# Tuning a nanobody against a WYL domain-containing protein

Target, a WYL domain-containing protein (possibly a single domain of it): MSAKQFTSEELETMYEIVRKYKETASESEEEEYDDSYDEYEETIPPKIISSILKKLAQQLPKEAKEEIDKDFLRQKYHIYNNQVDEKVYSTLKSAFELLNTVEISYFDMDSAEFKKREIDIYYTSARYTIGYCHLRKEMRKFRTSRIASAKITDCIYIIPKNFNKNYF

Starting nanobody: EVQLVESGGGLVKPGGSLRLSCAASGFLISFFSMAWFRQAPGKEREFVSKIDVDGSTEYADSVKGRFTISRDNAKNSLYLQMNSLRAEDTAVYYCARISHIWDVIRKIWGQGTLVTVSS

Predicted complex (target, then binder):
């Protein structure tokens, strides 16, 4: 046994800390452009952060890594976080204008997994998207911020004239 | 105002038949999954049958082959045809509208109609 071996708890904690740093650093870089001077903003190079995470992940039990990653995803898609990816929303609007079925990747809060869905959009806004879900064979109200990706398909649909978004 | 009103319950002998109706107002049933649930005395409410927007149906194992769910969109009404009734089918039957809002399954319930299967 190495005299420098970390415990399982220490490895998980280090993974959480470095993962938190990565998410916070990425958020700051995207939201705030300070063009003046960056002399006090000393950041760890992203390549080093990725290397540390890879090495820590290799030493973690698979289940522990998965649970930590899921908790970060749940935080990202929490009900109070209404940020919408602009490319995704543009695709949703295009599918709605074209009346084409769209394939989405939707975050399921319970499982912390992305679920692939084909939906016929009947209404879309930055807050919510109402559409017919082919998998569940029902109309659903999706939180638009939880749609992680969208791909327009060649399938065309029709919105019934008596549709009323206020039912939802 | 959204409302579901069940009717058609009553007393019936084992082996008999009943047809339950559920009249909906305040929304169009064609846009929702609609279901029947039942609650026997001292038990939790249990699933009986569901009809989805595309018309596909599901049944609890205990009622398969005996019960048939249907709807009439023109009358905005949901039906449950119950054949070969057994004492174990005795319960208050509830009509429900099912929707998925965000990650939550929301059900809106009717008042219920009592079905009693007894000699």
């Amino acid at each position: 046994m190495s005299a420098k071996q970390f415990t399982s708890e220490e490895l998980e904690t280090m993974y959480e800390i470095v993962r938190k740093y990565k998410e916070t650093a990425s958020e700051s870089e995207e939201e705030e452009y300070d063009d003046s001077y960056d002399e006090y903003e000393e950041t760890i190079p992203p390549k080093i952060i990725s290397s540390i995470l890879k090495k820590l992940a290799q030493q973690l039990p698979k289940e522990a890594k998965e649970e930590i990653d899921k908790d970060f995803l749940r935080q990202k898609y929490h009900i109070y976080n209404n940020q919408v990816d602009e490319k995704v929303y543009s695709t949703l609007k295009s599918a709605f204008e074209l009346l084409n079925t769209v394939e989405i990747s939707y975050f399921d809060m319970d499982s912390a997994e992305f679920k692939k869905r084909e939906i016929d959009i009947y209404y879309t806004s930055a807050r919510y998207t109402i559409g017919y879900c082919h998998l569940r064979k029902e109309m659903r109200k999706f939180r638009t911020s939880r749609i992680a990706s969208a791909k327009i398909t060649d399938c065309i649909y029709i919105i019934p004239k008596n549709f009323n978004k206020n039912y939802f | 105002e959204v409302q579901l009103v069940e009717s058609g319950g009553g007393l019936v002998k084992p082996g008999g038949s009943l047809r339950l109706s559920c009249a909906a107002s305040g929304f169009l049933i064609s846009f929702f999954s609609m279901a029947w649930f039942r609650q026997a005395p001292g038990k939790e409410r249990e699933f009986v049958s569901k009809i989805d927007v595309d018309g596909s149906t599901e049944y609890a194992d205990s009622v398969k082959g005996r019960f048939t769910i249907s709807r009439d969109n023109a009358k905005n009404s949901l039906y449950l045809q119950m054949n070969s009734l057994r004492a174990e089918d005795t319960a208050v039957y509830y009509c429900a509208r099912i929707s998925h809002i965000w990650d939550v399954i929301r059900k809106i319930w009717g008042q219920g109609t009592l079905v009693t299967v007894s000699s």

The site centres on the target's strand residues K137 to R143, most of them charged, along with an aromatic patch formed by F163, Y167 and F168. The binder's CDR1 loop covers the patch, while CDR2 and CDR3 form backbone hydrogen bonds with the strand. Residues are numbered sequentially along each chain, not by an antibody scheme.

All structures and effects here come from computational prediction, not measurement.

## 1. L28F and F32R

Are L28F and F32R together predicted to hurt or help binding?

They hurt predicted binding. In the starting binder, L28 lies against the target's N162 and Y167, and F32 against its Y167 and F168. The variant cannot be placed reliably on the target. A charged arginine may suit the aromatic patch poorly, but either mutation could be responsible.

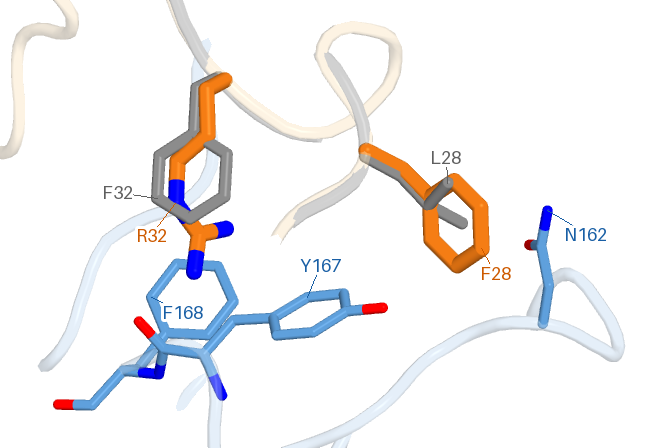
Binder mutations L28F and F32R, overlaid on the earlier pose near target N162, Y167 and F168, with old side chains grey, new ones orange and target residues blue. Throughout, dashed lines are the polar contacts of just the one model drawn; some don't hold up in repeat predictions, and the text doesn't count them.

## 2. D103Q

Does D103Q favour or disfavour modelled binding?

It disfavours modelled binding. The binder's D103, in CDR3, forms a salt bridge with target R146 but also sits near the like-charged target D108. Glutamine removes the charge, and no clear pose emerges. The attraction probably matters more than the repulsion.

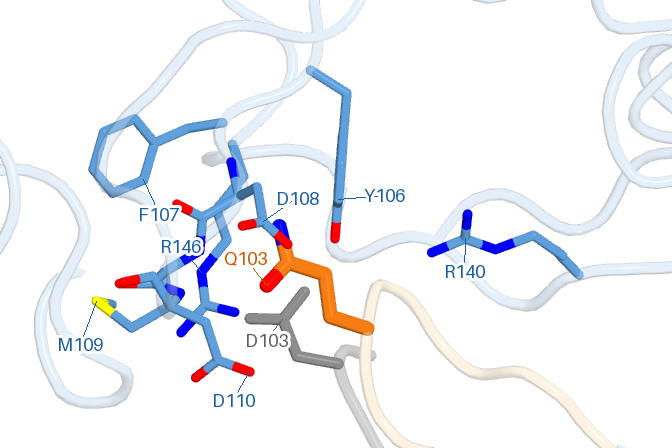
Binder mutation D103Q, overlaid on the earlier pose near target D108, R140 and R146.

## 3. V53A

What's the verdict on V53A?

Unfavourable, with weaker predicted binding. In CDR2, the binder's V53 nestles against target Y132 and E138 while its backbone hydrogen-bonds to that of target K137. The variant's placement is uncertain, but alanine is plausibly too small to fill the space.

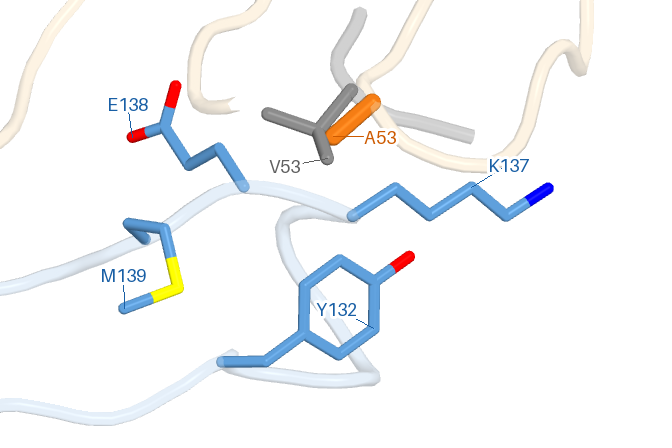
Binder mutation V53A with target Y132, K137, E138 and M139.

## 4. F32I and S56W

Is the target expected to be bound less tightly after F32I and S56W?

Yes, less tightly in the prediction, and with no dependable pose. The binder loses the F32 ring that meets target Y167 and F168, and gains a bulky one in CDR2, where S56 only grazes target K137. Lost aromatic packing or new crowding could be the cause.

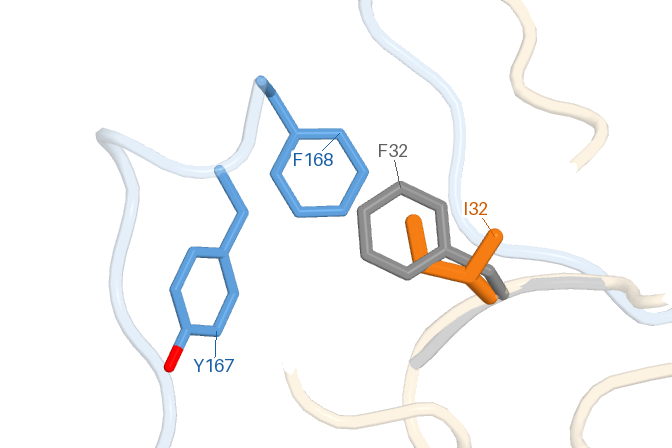
Binder mutation F32I, overlaid on the earlier pose near target Y167 and F168.

## 5. H100M

Does H100M hurt or help computed binding?

It hurts computed binding. The binder's H100, in CDR3, hydrogen-bonds to target E138, rests against target E138 and R140, and pairs with the backbone of target K141. The new contacts are unresolved, but methionine's side chain cannot donate a hydrogen bond, which likely matters on this charged surface.

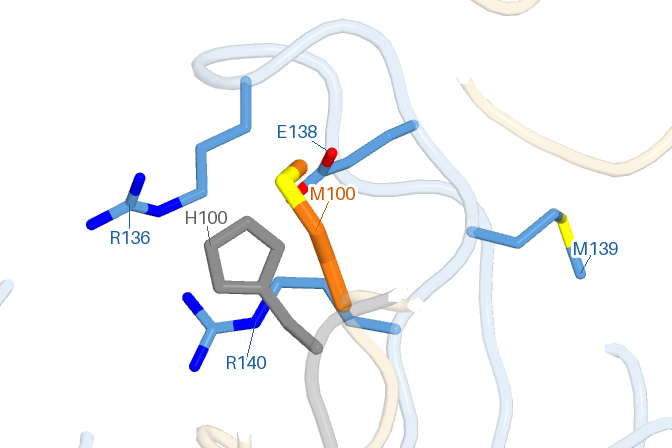
Binder mutation H100M, overlaid on the earlier pose near target E138 and R140.

## 6. F32Y

Does the prediction favour or disfavour F32Y?

It disfavours it. Tyrosine adds just a hydroxyl to the binder ring that contacts target Y167 and F168, yet the complex no longer settles into a clear arrangement. The patch may have no room or polar partner for that group.

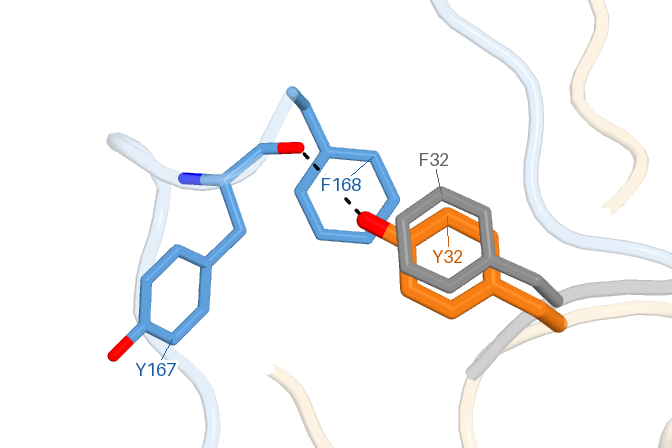
Binder mutation F32Y with target Y167 and F168.

## 7. F32Y and W102Q

What's the verdict on F32Y combined with W102Q?

Unfavourable: binding is expected to weaken. The binder's W102, in CDR3, spreads across target Y128, K141, F142 and R143 and makes backbone hydrogen bonds along the strand. Glutamine offers much less surface, and the variant has no trustworthy pose. Since F32Y is unfavourable alone, the share due to W102Q is unknown.

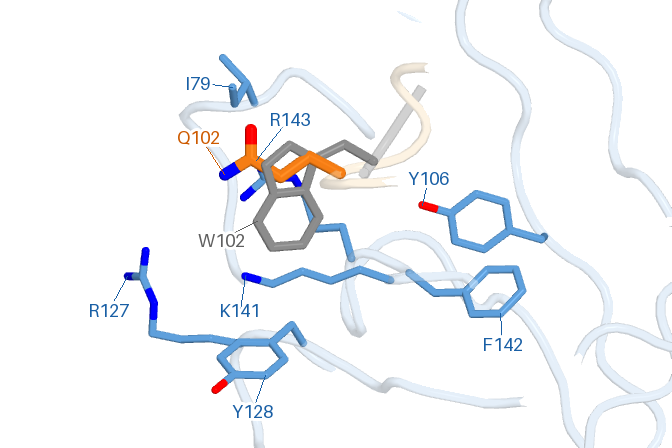
Binder mutation W102Q, overlaid on the earlier pose near target Y128, K141, F142 and R143.

## 8. S56D

Will the target be held less tightly in the model after S56D?

Yes, the modelled hold is weaker. The binder's S56 brushes target K137, so an aspartate might seem a natural partner for that lysine. The variant cannot be positioned with confidence, and so faint an original contact does not explain the loss.

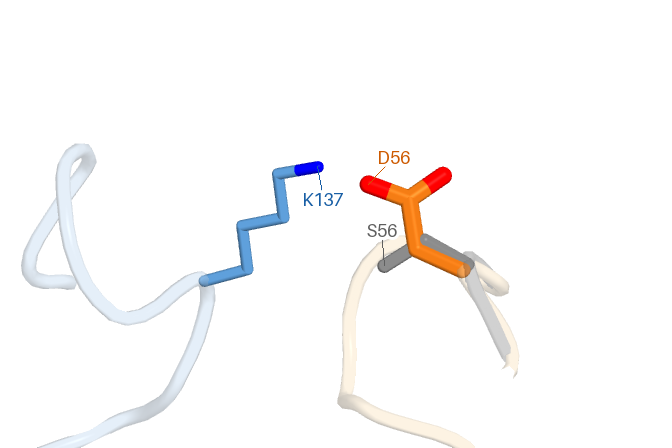
Binder mutation S56D, overlaid on the earlier pose near target K137.

## 9. F31L

Is F31L expected to hurt or help binding?

It is expected to hurt. The binder's F31, in CDR1, sits among target M139, P160, N162 and F163. Where leucine would sit is unclear, but it probably fills this largely nonpolar spot less well than a broad, flat ring. The starting design is still the running best.

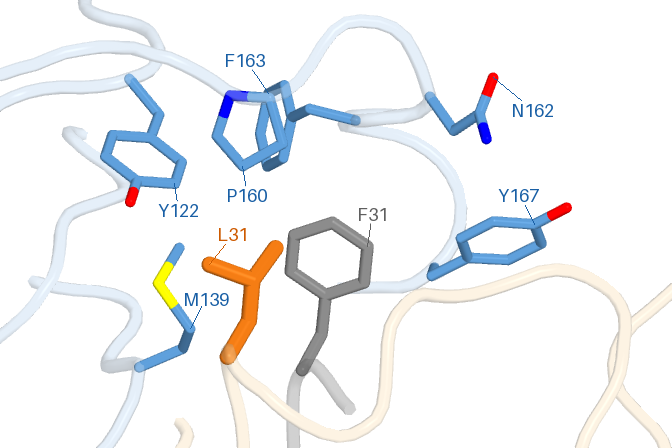
Binder mutation F31L with target M139, P160, N162 and F163.

## 10. L28P and S33A

Do L28P and S33A favour or disfavour predicted binding?

They favour predicted binding, and both enter the running best. The binder's P28 keeps the contact with target Y167 and drops the one with target N162. Binder A33 only skims target E138, to which serine had hydrogen-bonded, while binder F31 gains contact with target Y167. Proline may steady CDR1 in a useful shape, though neither mutation can be credited alone.

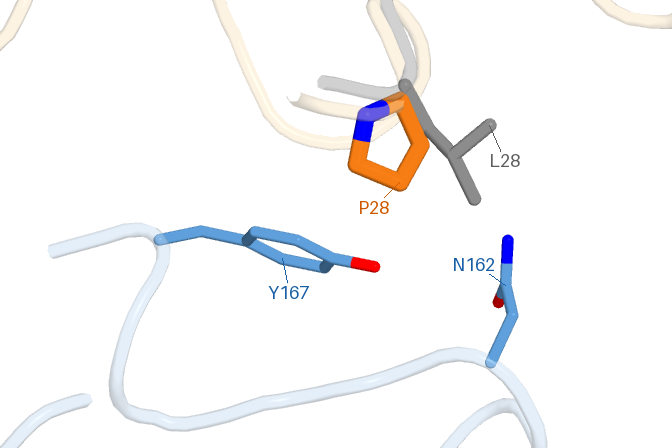
Binder mutation L28P with target N162 and Y167.

## 11. V53Q and D54Y

What's the verdict on V53Q with D54Y?

Unfavourable, with weaker computed binding. Both new binder residues hydrogen-bond to target Y122 and touch target Y132, and Q53 meets target M139, which binder F31 lets go. Two links to target K137 disappear: the backbone bond from V53 and the salt bridge that D54 makes in the running best. The new contacts apparently do not make up for those lost.

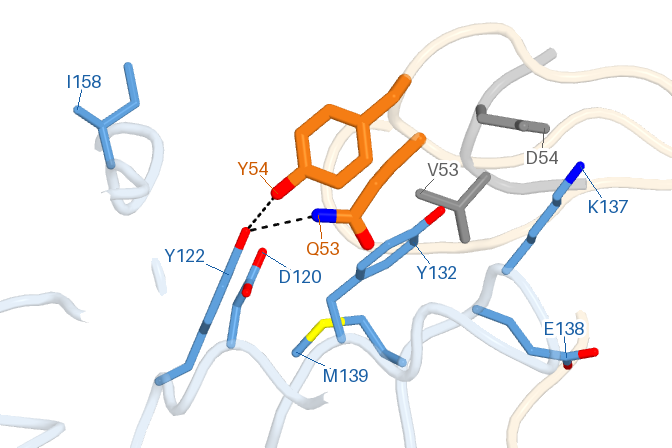
Binder mutations V53Q and D54Y with target Y122, Y132, K137 and M139.

## 12. V53P and R106F

Is the target predicted to be bound less tightly after V53P and R106F?

Yes, far less tightly by prediction, with no reliable pose. Proline lacks a backbone NH and restricts the chain, which could upset the binder's pairing with target K137. The binder's R106, in CDR3, has no consistent target contact, so contacts cannot explain any part it plays.

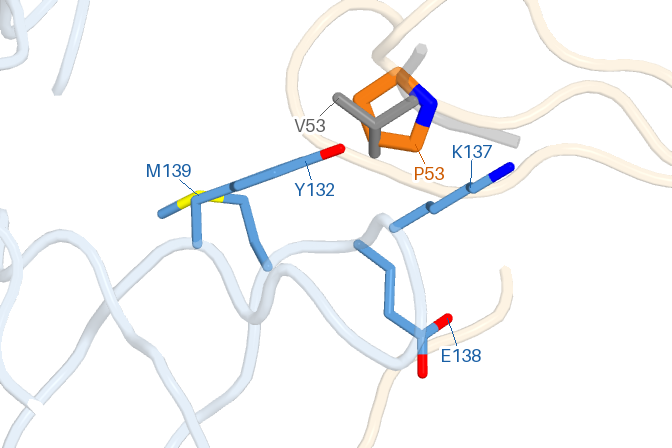
Binder mutation V53P with target Y132, K137, E138 and M139.

## 13. V53P

Does V53P alone hurt or help modelled binding?

It hurts modelled binding. The binder's P53 still touches target E138 but loses target Y132 and the backbone bond to target K137. A new contact between binder F31 and target F168 seems not to compensate. The drop is smaller than with R106F included, suggesting that R106F adds harm in that pairing.

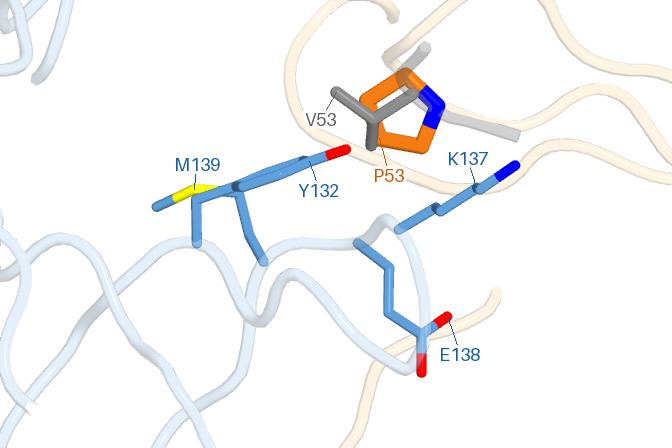
Binder mutation V53P beside target Y132, K137 and E138.

## 14. D54W

Does D54W favour or disfavour computed binding?

It strongly disfavours computed binding. The binder's D54 lies against target K137 and forms a salt bridge with it. Tryptophan removes the charge and adds bulk, leaving the binder's placement uncertain. As the variant containing D54Y also suggests, a small acid appears to suit this position better than a ring.

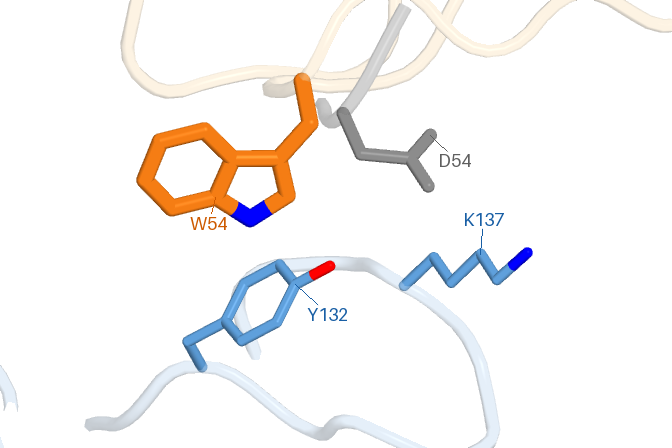
Binder mutation D54W with target Y132 and K137.

## 15. F31Y and A33N

What's the verdict on F31Y with A33N?

Very unfavourable, with far weaker predicted binding. In the running best, binder F31 is surrounded by target Y122, M139, P160, N162, F163 and Y167, while binder A33 just reaches target E138. A buried hydroxyl or a crowded asparagine could be costly, but the variant gives no clear pose and does not separate the two.

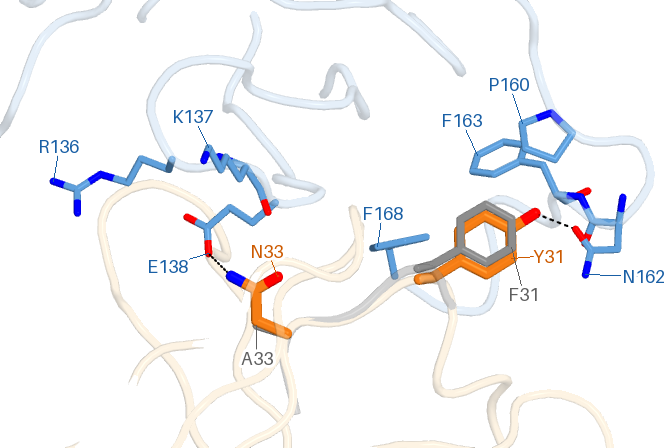
Binder mutations F31Y and A33N with target E138, P160, N162 and F163.

## 16. D52L

Will the target be bound less tightly in the prediction after D52L?

No, it is predicted to be bound more tightly, and D52L joins the running best. This CDR2 position leans on target K137 both before and after, while binder F31 loses its contact with target Y167. The contacts do not explain the gain. Possibly leucine suits the lysine's hydrocarbon stem, with binder D54 already pairing with its charge.

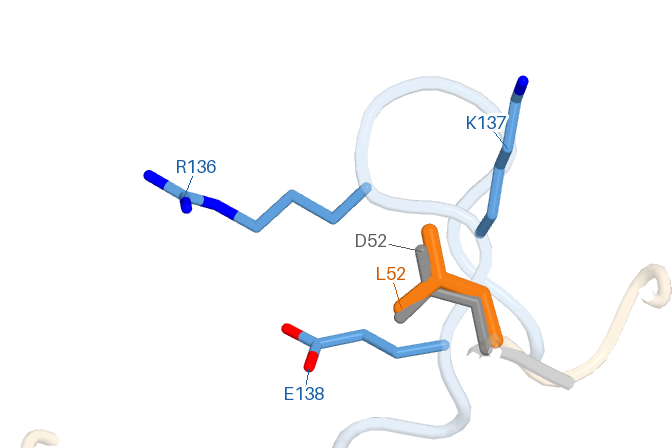
Binder mutation D52L with target R136, K137 and E138.

## 17. G26K

Is G26K predicted to hurt or help binding?

Neither: predicted binding is about the same, so the mutation is not kept. Glycine and lysine at this CDR1 position both make only glancing contact with target Y167, and binder H100 loses its packing against target E138 without evident cost. The position seems too peripheral to matter much.

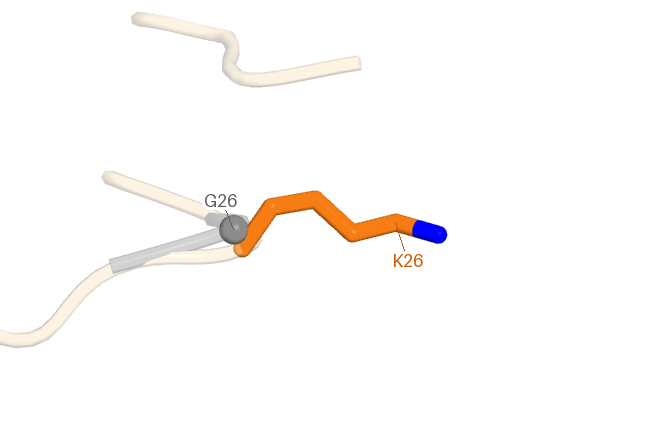
Binder mutation G26K, with no target residue near enough to draw.

## 18. A33T

Does A33T favour or disfavour modelled binding?

It favours modelled binding and is kept. In the running best, binder A33 has no lasting target contact, whereas threonine lightly touches target E138. Other changes appear in CDR3: binder I101 reaches target F168, and binder D103 packs against and hydrogen-bonds to target Y106. Meanwhile binder W102 leaves target F142, and D103 leaves target M109. The benefit may therefore be indirect, through a reseating of CDR3.

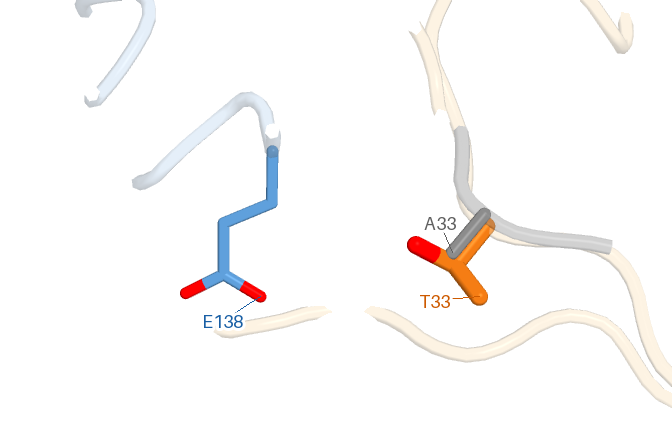
Binder mutation A33T with target E138.

## What this target wants

The overall best design carries L28P, S33T (by way of alanine) and D52L. It is predicted to bind far better than the start, with a confidently modelled interface.

Its sequence: EVQLVESGGGLVKPGGSLRLSCAASGFPISFFTMAWFRQAPGKEREFVSKILVDGSTEYADSVKGRFTISRDNAKNSLYLQMNSLRAEDTAVYYCARISHIWDVIRKIWGQGTLVTVSS

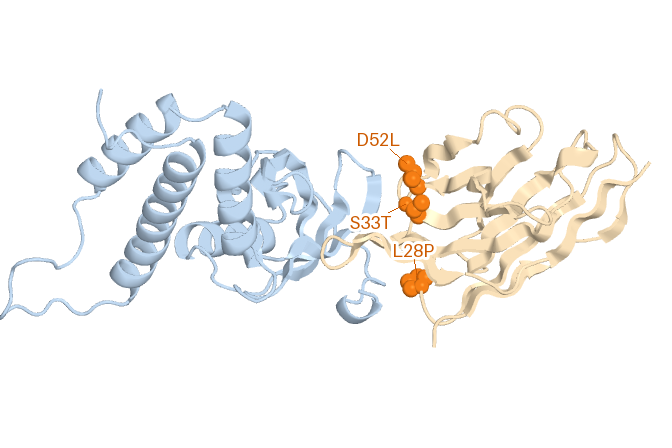
The whole final complex, with the target pale blue, the binder pale orange and side chains that differ from the start as orange spheres.

In the binder's CDR1, the predictions favour phenylalanine at 31 and 32 against the target's aromatic patch, and threonine at 33. Proline at 28 belongs to the best design, though its effect is never isolated.

In CDR2, they favour a close fit around target K137: leucine at 52, valine at 53 with its backbone hydrogen bond, and aspartate at 54 for the salt bridge.

In CDR3, they favour histidine at 100, hydrogen-bonded to target E138 and R140, and aspartate at 103, paired with target R140 and R146. Binder I101 and W102 add broad packing, although neither is varied alone.

The predictions argue against smaller or more polar side chains at binder positions 31 and 32, alanine or proline at 53, bulky rings at 54, aspartate at 56, methionine at 100 and loss of the charge at 103. Overall, they favour a binder that lays nonpolar rings on the aromatic patch while keeping its backbone bonds and salt bridges along the charged strand.